A nanobody against Lactococcus ribosomal protein L19

The surface covered by this nanobody, on the 50S ribosomal protein L19 from Lactococcus, was made mostly of beta strands. They presented isoleucines and aromatic rings, interspersed with glutamines and acidic residues, and short loops completed the site. All the structures and effects described here were computed rather than measured, and real binding may differ.

Target sequence: MTQITIKNLITIDQQTETIHQTFSGDYYQKNQSHFLVYQNELAEKVVMKYDHEMLTITRFSTPSTLIKLHPKVSTQAVITTPVGQQVFDVKTKKHEMIPEGFKTDYEFFQGDTKIAQYALSVRFEEE

Starting nanobody: QVQLQESGGGLVQAGGSLRLSCAASGTIYRFNYMGWYRQAPGKERELVAGILNDGRTKYADSVKGRFTISRDNAKNTVYLQMNSLKPEDTAVYYCAVEDIPRFPVRPPKEYWGQGTQVTVSS

Folding the sequences together gives this model.
């Protein structure tokens, strides 16, 4: 079993909120890819796949959601709402591996408007 | 955290109009989704109308053509203009909003108002 600690520093208009969560889950590595797998507070499976280039987060909701965070490529996040699907542009500023984890900085845009910026830090520890 | 304040409910005769308002306070977040729901006694809560920050809307079939949803993003406020009201529209009306800032690490968070009574007399 692996303890997974998630910190996300969210900044909107110079005000900051910190999310700090800890989950029990699994870590494994296949080739150059690293995987962190846990269940979130809604009992949905979450897979964080990362390597030295990028991060992919898949949340197994209904429907599943997936976001790619790549410093060299603008990507999109699709969110299901009661009205329909909405698309946000994602710009990843930085992604780096650290000992037993990673750090990924990214921003969400809607059109030309920046919605928020994020400093995500994820670490794991074998139990 | 986020607090929602509904206003504009009350008693009105059939055929009349009311305008509901719901203002969000306690945060600087821009909400992605804002909507109105209603619950009549003995029934489940149902979506009445929803609106995204890009202007797209959805209405329950029972209110299409009579109700109009709108929003003021600068004020974090959503409105429901209710025209041609019927006794069947009698319910407690709730506003709900959904933020995006925590996605994708966490699910989007949904916030609910306390509700405002709308009563339509025949």
């Amino acid at each position: 079993m692996t303890q997974i600690t998630i910190k996300n520093l969210i900044t909107i208009d110079q005000q900051t909120e910190t999310i700090h969560q800890t989950f029990s889950g699994d870590y494994y590595q296949k080739n150059q890819s690293h995987f962190l797998v846990y269940q979130n507070e809604l009992a949905e499976k979450v897979v964080m796949k990362y390597d030295h280039e990028m991060l992919t987060i898949t949340r197994f909701s209904t429907p599943s959601t997936l976001i790619k965070l790549h410093p060299k490529v603008s990507t999109q996040a699709v969110i299901t709402t009661p009205v329909g699907q909405q698309v946000f542009d994602v710009k990843t500023k930085k992604h780096e591996m650290i000992p037993e984890g990673f750090k990924t900085d990214y921003e969400f845009f809607q059109g030309d408007t920046k919605i928020a910026q994020y400093a995500l830090s994820v670490r794991f520890e074998e139990e | 955290q986020v607090q929602l304040q509904e206003s504009g409910g009350g008693l009105v005769q059939a055929g009349g109009s009311l305008r509901l308002s719901c203002a969000a306070s306690g945060t600087i977040y821009r909400f992605n989704y804002m909507g109105w729901y209603r619950q009549a006694p003995g029934k489940e809560r149902e979506l009445v109308a929803g609106i995204l920050n890009d202007g797209r809307t959805k209405y329950a079939d029972s209110v299409k053509g009579r109700f109009t949803i709108s929003r003021d993003n600068a004020k974090n406020t959503v409105y429901l203009q209710m025209n041609s009201l019927k006794p069947e529209d009698t319910a407690v009306y709730y506003c709900a909003v959904e933020d995006i800032p925590r996605f994708p690490v966490r699910p989007p968070k949904e916030y609910w108002g306390q509700g405002t009574q709308v009563t339509v007399s025949s």

Residues are numbered sequentially along each chain, not by an antibody scheme. Initially, the binder's CDR1 lay near target I12, D13 and F88, its CDR2 met the stretch from T81 to Q86, and its CDR3 spread across the strands. Every mutation was made in the binder, starting from the best design so far, called the parent.

Design 1 combined R56S and P108Q. In CDR2, R56 had hydrogen-bonded to the backbone of target Q85, while P108 in CDR3 had grazed target R59. The pair was predicted to be tolerated, without gain, so the parent stayed. S56 gave up the backbone bond, Q108 formed a hydrogen bond with R59, and binder R106 lost its salt bridge to target E41. Gains and losses may have cancelled.

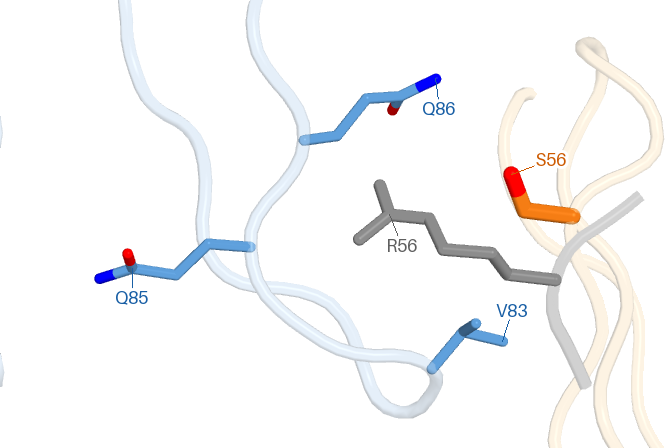
R56S beside target V83, Q85 and Q86, with the old side chain gray, the new one orange and target residues blue. The close-ups each come from a single predicted structure, whose polar contacts are dashed; a bond that most other predictions lack is treated as absent in the text.

Design 2 carried Y33D, I100S and R102K. Y33 in CDR1 had rested against target P82 and V83. In CDR3, I100 had met target F88 and F108, and R102 had lain along I10 and I19 while pairing with E17. This was expected to be a weaker binder and was dropped. D33 hydrogen-bonded to target T81 and Q86, and K102 kept the salt bridge, but the old hydrophobic contacts at these positions disappeared, which probably outweighed the polar gains.

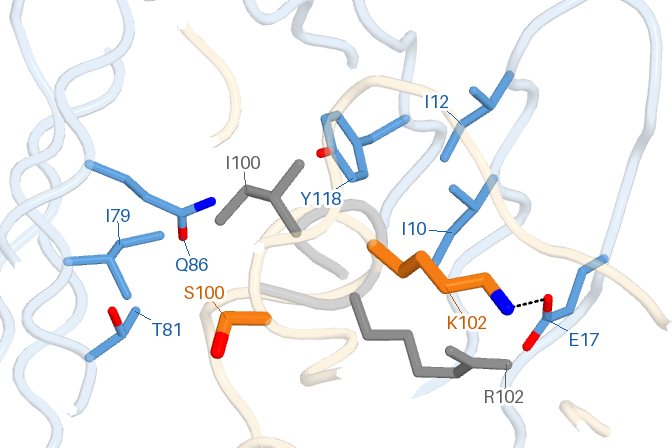
R102K and I100S with target I10, E17, I79, T81 and Q86.

Design 3 introduced P101T and R106K in CDR3. P101 had touched target I12 and bonded through its backbone to Y118, while R106 had contacted target I19 and Q21 and paired with E41. The prediction was essentially unchanged, and the parent remained. The replacements reproduced these contacts, plausibly because the backbone bond needed no particular side chain and lysine resembles arginine in reach and charge.

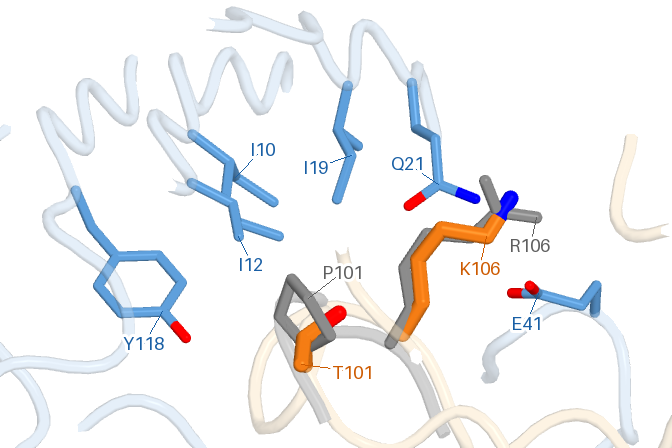
R106K and P101T with target I12, I19, Q21, E41 and Y118.

Design 4 tested G50P, at a CDR2 glycine that had only brushed target V83. It was predicted to be damaging and was discarded. Proline reached target P82 and V83, but binder Y33 lost its contact with V83. The rigid ring may have crowded the tyrosine or strained the backbone.

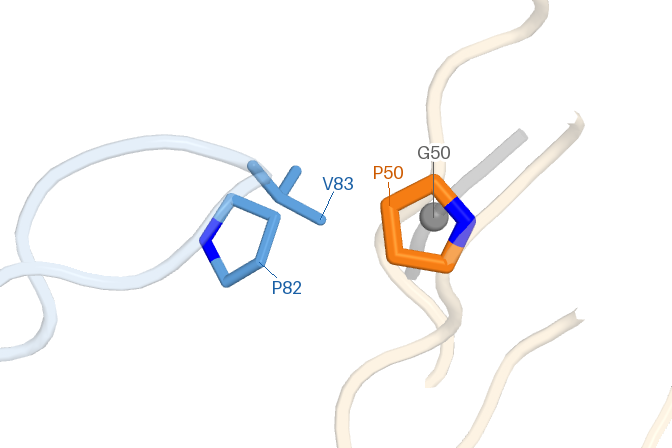
G50P beside target P82 and V83.

Design 5 joined Y33M, G50Y and N53V. Y33 had covered target P82 and V83, G50 had sat near V83, and N53 in CDR2 had hydrogen-bonded to target Q86 and Q110. Weaker binding was expected, so the parent stood. The nanobody moved on the surface, with M33 against V83, V53 against target I115 and Y50 lacking a lasting partner. Binder L52 left target T81 and V83, perhaps because a bulky residue at position 50 did not fit the original arrangement.

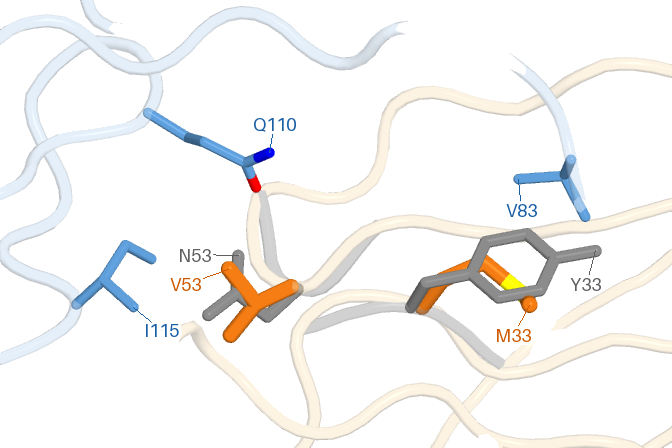
N53V and Y33M with target V83, Q110 and I115, the old binder overlaid on the new pose.

Design 6 paired G50D with R56T, changing the glycine near target V83 and the arginine bonded to the Q85 backbone. The combination was predicted to be damaging and was not kept. Neither new residue held on to the target, and the repositioned binder lost contacts with T81, P82 and V83. Since R56 had been replaceable in design 1, a charge beside the nonpolar V83 seemed the likelier cause.

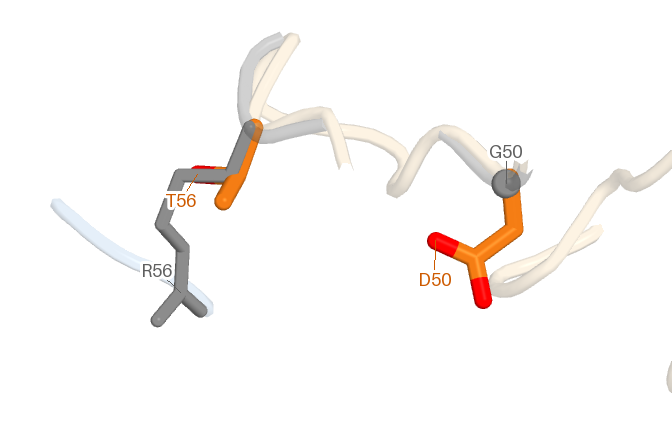
R56T and G50D, the old binder overlaid on the new pose, with no target residue close enough to draw.

Design 7 made the CDR3 mutation V105A, where valine had contacted target L120. It was predicted to be advantageous, and this design became the parent. A105 settled against target V46 and made a backbone hydrogen bond to N40. Elsewhere, binder F31 gained target Q86 and I115, although N32 lost its bond to Q86. The smaller side chain apparently let the loop seat differently, with effects reaching CDR1.

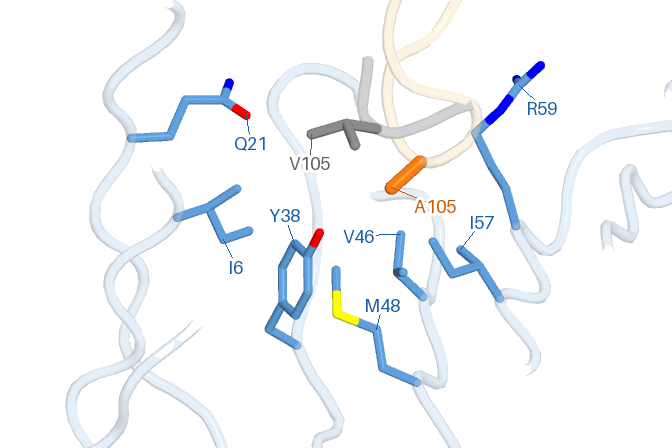
V105A among target I6, Y38, V46, M48 and I57.

Design 8 tested Y29L in CDR1, where tyrosine had leaned on target I12. The change was predicted to be tolerated but was not adopted. Leucine made no persistent contact, while binder R30 took up I12 and I28 reached target Q15, so its neighbours may have compensated.

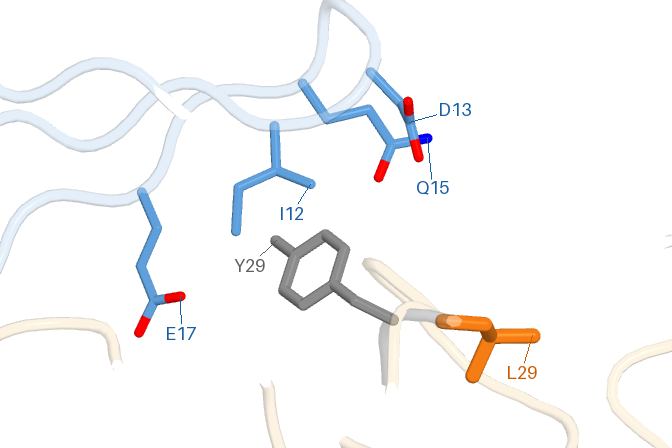
Y29L near target I12, D13, Q15 and E17.

Design 9 combined F31Y, A105V and P107K. F31 had contacted target I115 and Q86, A105 had engaged N40 and V46, and P107 had rested on the target loop at E41 and L42. A weaker binder was expected, and the parent was retained. In an altered binding position, Y31 came away, V105 met target I19 and Q21, and K107 only skimmed R59. Restoring valine probably contributed, though its share could not be separated.

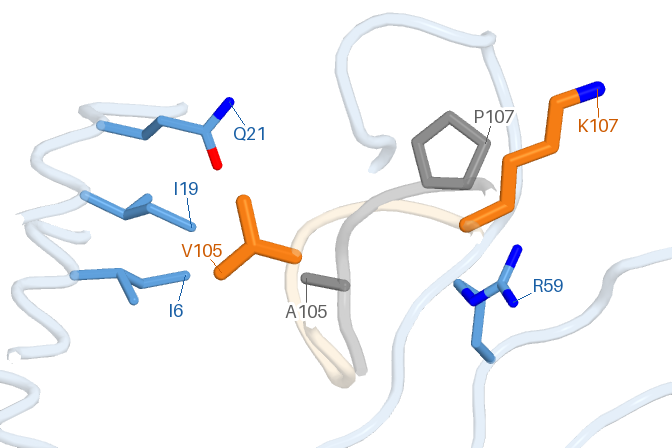
A105V and P107K with target I6, I19, Q21 and R59, the old binder overlaid on the new pose.

Design 10 carried Y33R, I51R and P104A. Y33 had covered target P82 and V83, I51 had grazed V83, and P104 had touched target I67 with a backbone bond to R59. Together they were predicted to be damaging and were set aside. Those contacts survived, and R33 added target T81, so the local contacts did not explain the result. Binder L52 did lose T81, and arginine at the usually inward-facing position 51 may have disturbed CDR2.

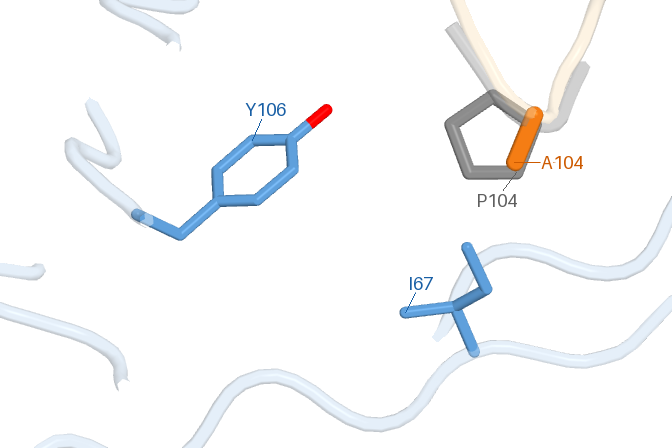
P104A beside target I67 and Y106.

Design 11 brought together T27M, Y29Q and I51V. T27 in CDR1 had lacked a regular partner, Y29 had touched target I12, and I51 had been at the edge of V83. These were predicted to be tolerated, leaving the parent in place. M27 reached target Q15 and E17, Q29 kept I12, and V51 stayed marginal. The added contacts may have been too peripheral to matter.

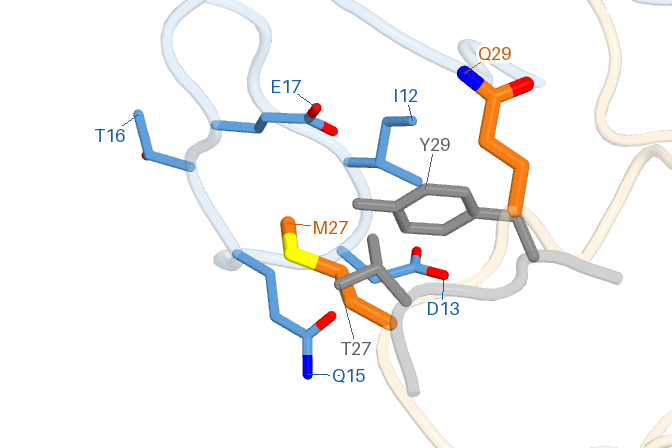
Y29Q and T27M with target I12, D13, Q15, T16 and E17.

Design 12 tested E98L at the start of CDR3, where glutamate had lain against target P82. Predicted binding was about the same, and the parent was kept. Leucine only brushed target T80, T81 and P82, suggesting that the charge was dispensable but that leucine found little to grip.

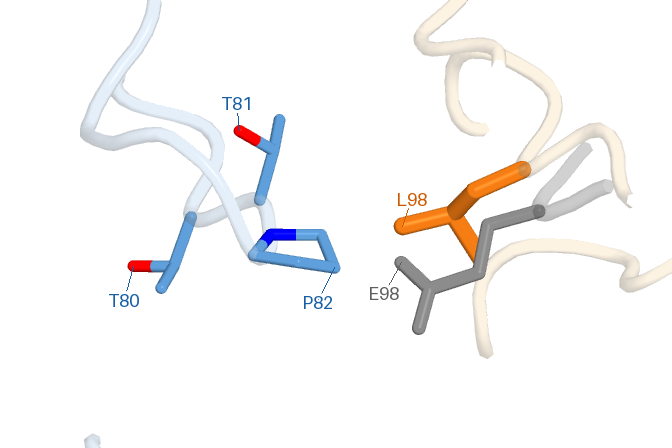
E98L beside target T80, T81 and P82.

Design 13 combined Y29L, N32I and R106E. Y29 had touched target I12, and N32 in CDR1 had no consistent partner. R106 had contacted target I19 and Q21, paired with E41 and made a backbone bond to R59. This was expected to be a stronger binder and became the parent. I32 reached target I79 and F88, while L29 and E106 made only glancing contacts, and the backbone of binder R102 bonded to target N8. Isoleucine on a hydrophobic patch was a plausible source of the gain, but it was never tested alone.

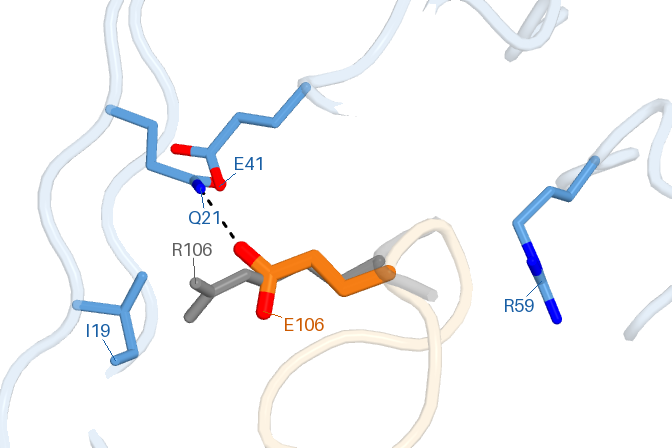
R106E with target I19, Q21, E41 and R59.

Design 14 paired E98L with F103L in CDR3. E98 had hovered near target T80, T81 and P82, while F103 had sat against target I6, I57 and L120. The pair was predicted to be advantageous and was carried forward. L98 contacted T81, and L103 turned to target I19 and Q21. Binder P104 now met L120, and P101 gained target F108. E98L alone had been neutral in an earlier parent, so the smaller residue at 103 may have driven this repacking, though the mutations could have cooperated.

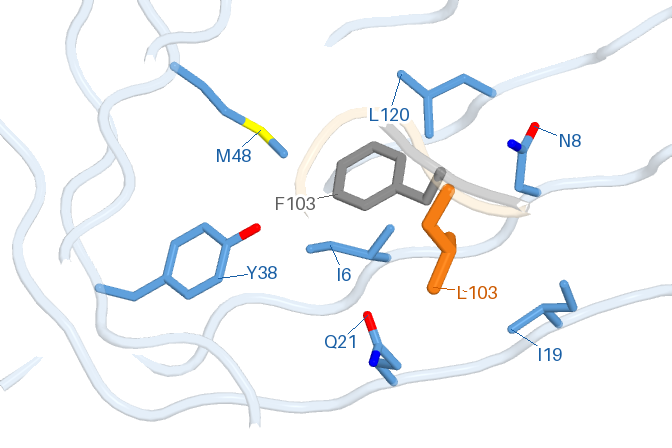
F103L among target I6, N8, I19, Q21 and L120.

Design 15 made L98E, L103F and A105V, restoring the starting residues. L98 had touched target T81, L103 had met I19 and Q21, and A105 had engaged N40 and V46. The reversal was predicted to be damaging, and the parent stayed. E98 loosened from T81, F103 added target I6 and N8, and V105 spread over a patch including I57 and I67. Yet binder I28 lost target I12, T16 and E17, suggesting that the bulkier CDR3 was accommodated at the expense of CDR1.

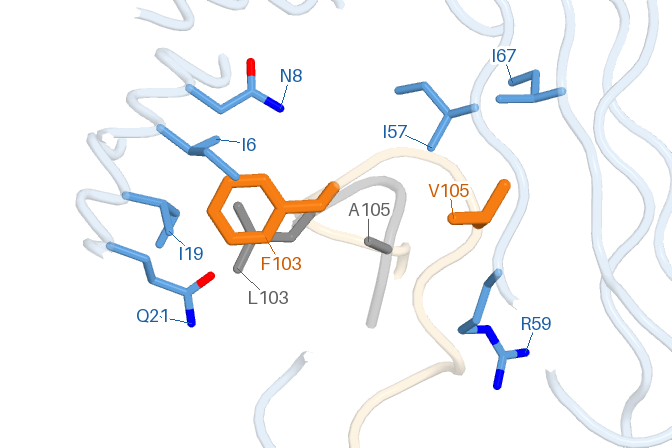
A105V and L103F with target I6, I19, Q21, I57 and I67, the old binder overlaid on the new pose.

Design 16 combined Y33G and R102P. Y33 had covered target T81, P82 and V83, while R102 had contacted target I10 and I19, paired with E17 and made a backbone bond to N8. This was expected to be a far weaker binder and was rejected. G33 no longer reached the target, and P102 kept N8 and I19 but lost I10 and the salt bridge. Weakening separate anchors at once probably explained the size of the loss.

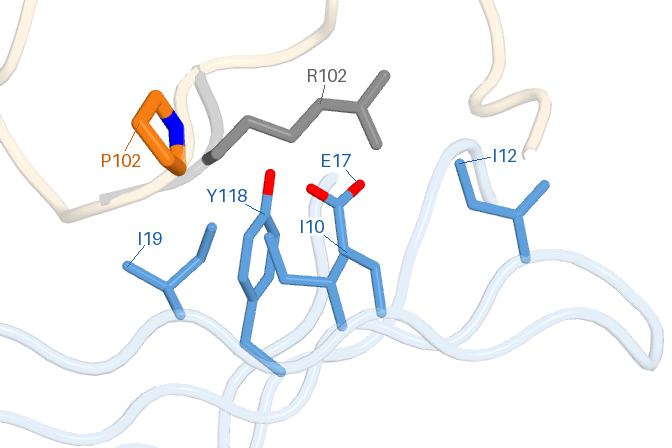
R102P with target I10, I12, E17, I19 and Y118.

The best overall was design 14, carrying Y29L, N32I, E98L, F103L, V105A and R106E. It was expected to be a far stronger binder than the starting nanobody, and its interface was predicted with confidence.

Final sequence: QVQLQESGGGLVQAGGSLRLSCAASGTILRFIYMGWYRQAPGKERELVAGILNDGRTKYADSVKGRFTISRDNAKNTVYLQMNSLKPEDTAVYYCAVLDIPRLPAEPPKEYWGQGTQVTVSS

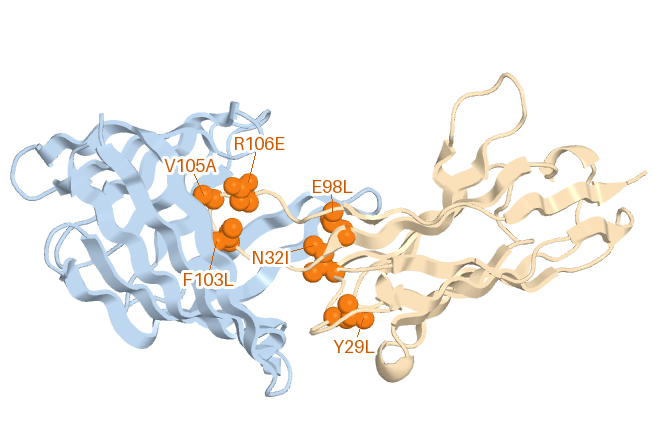
The final complex, with the target pale blue, the binder pale orange and side chains that differ from the start as orange spheres.

On this target, the predictions favored hydrophobic side chains of modest size along the strands. In CDR3, that meant alanine at 105 against target V46, the only improvement isolated by a single mutation, and leucine at 103 against I19 and Q21, with binder P101 and P104 covering target F108 and L120. Arginine at 102 supplied both a long stem for target I10 and I19 and a charge for E17. In CDR1, the favored design placed I28 on target I12, R30 by D13 and I32 on I79 and F88, while binder Y33, helped by L52, covered the target's T81 to V83 stretch.

Binder positions 29, 56 and 106 appeared more forgiving, and the salt bridge to target E41 was dispensable. The predictions disfavored every design that replaced binder G50, Y33 or R102, or restored valine at 105, although most of that evidence came from combined mutations. They favored keeping those anchors and a small residue at 50, and avoiding CDR3 bulk that gained local contacts while drawing CDR1 away.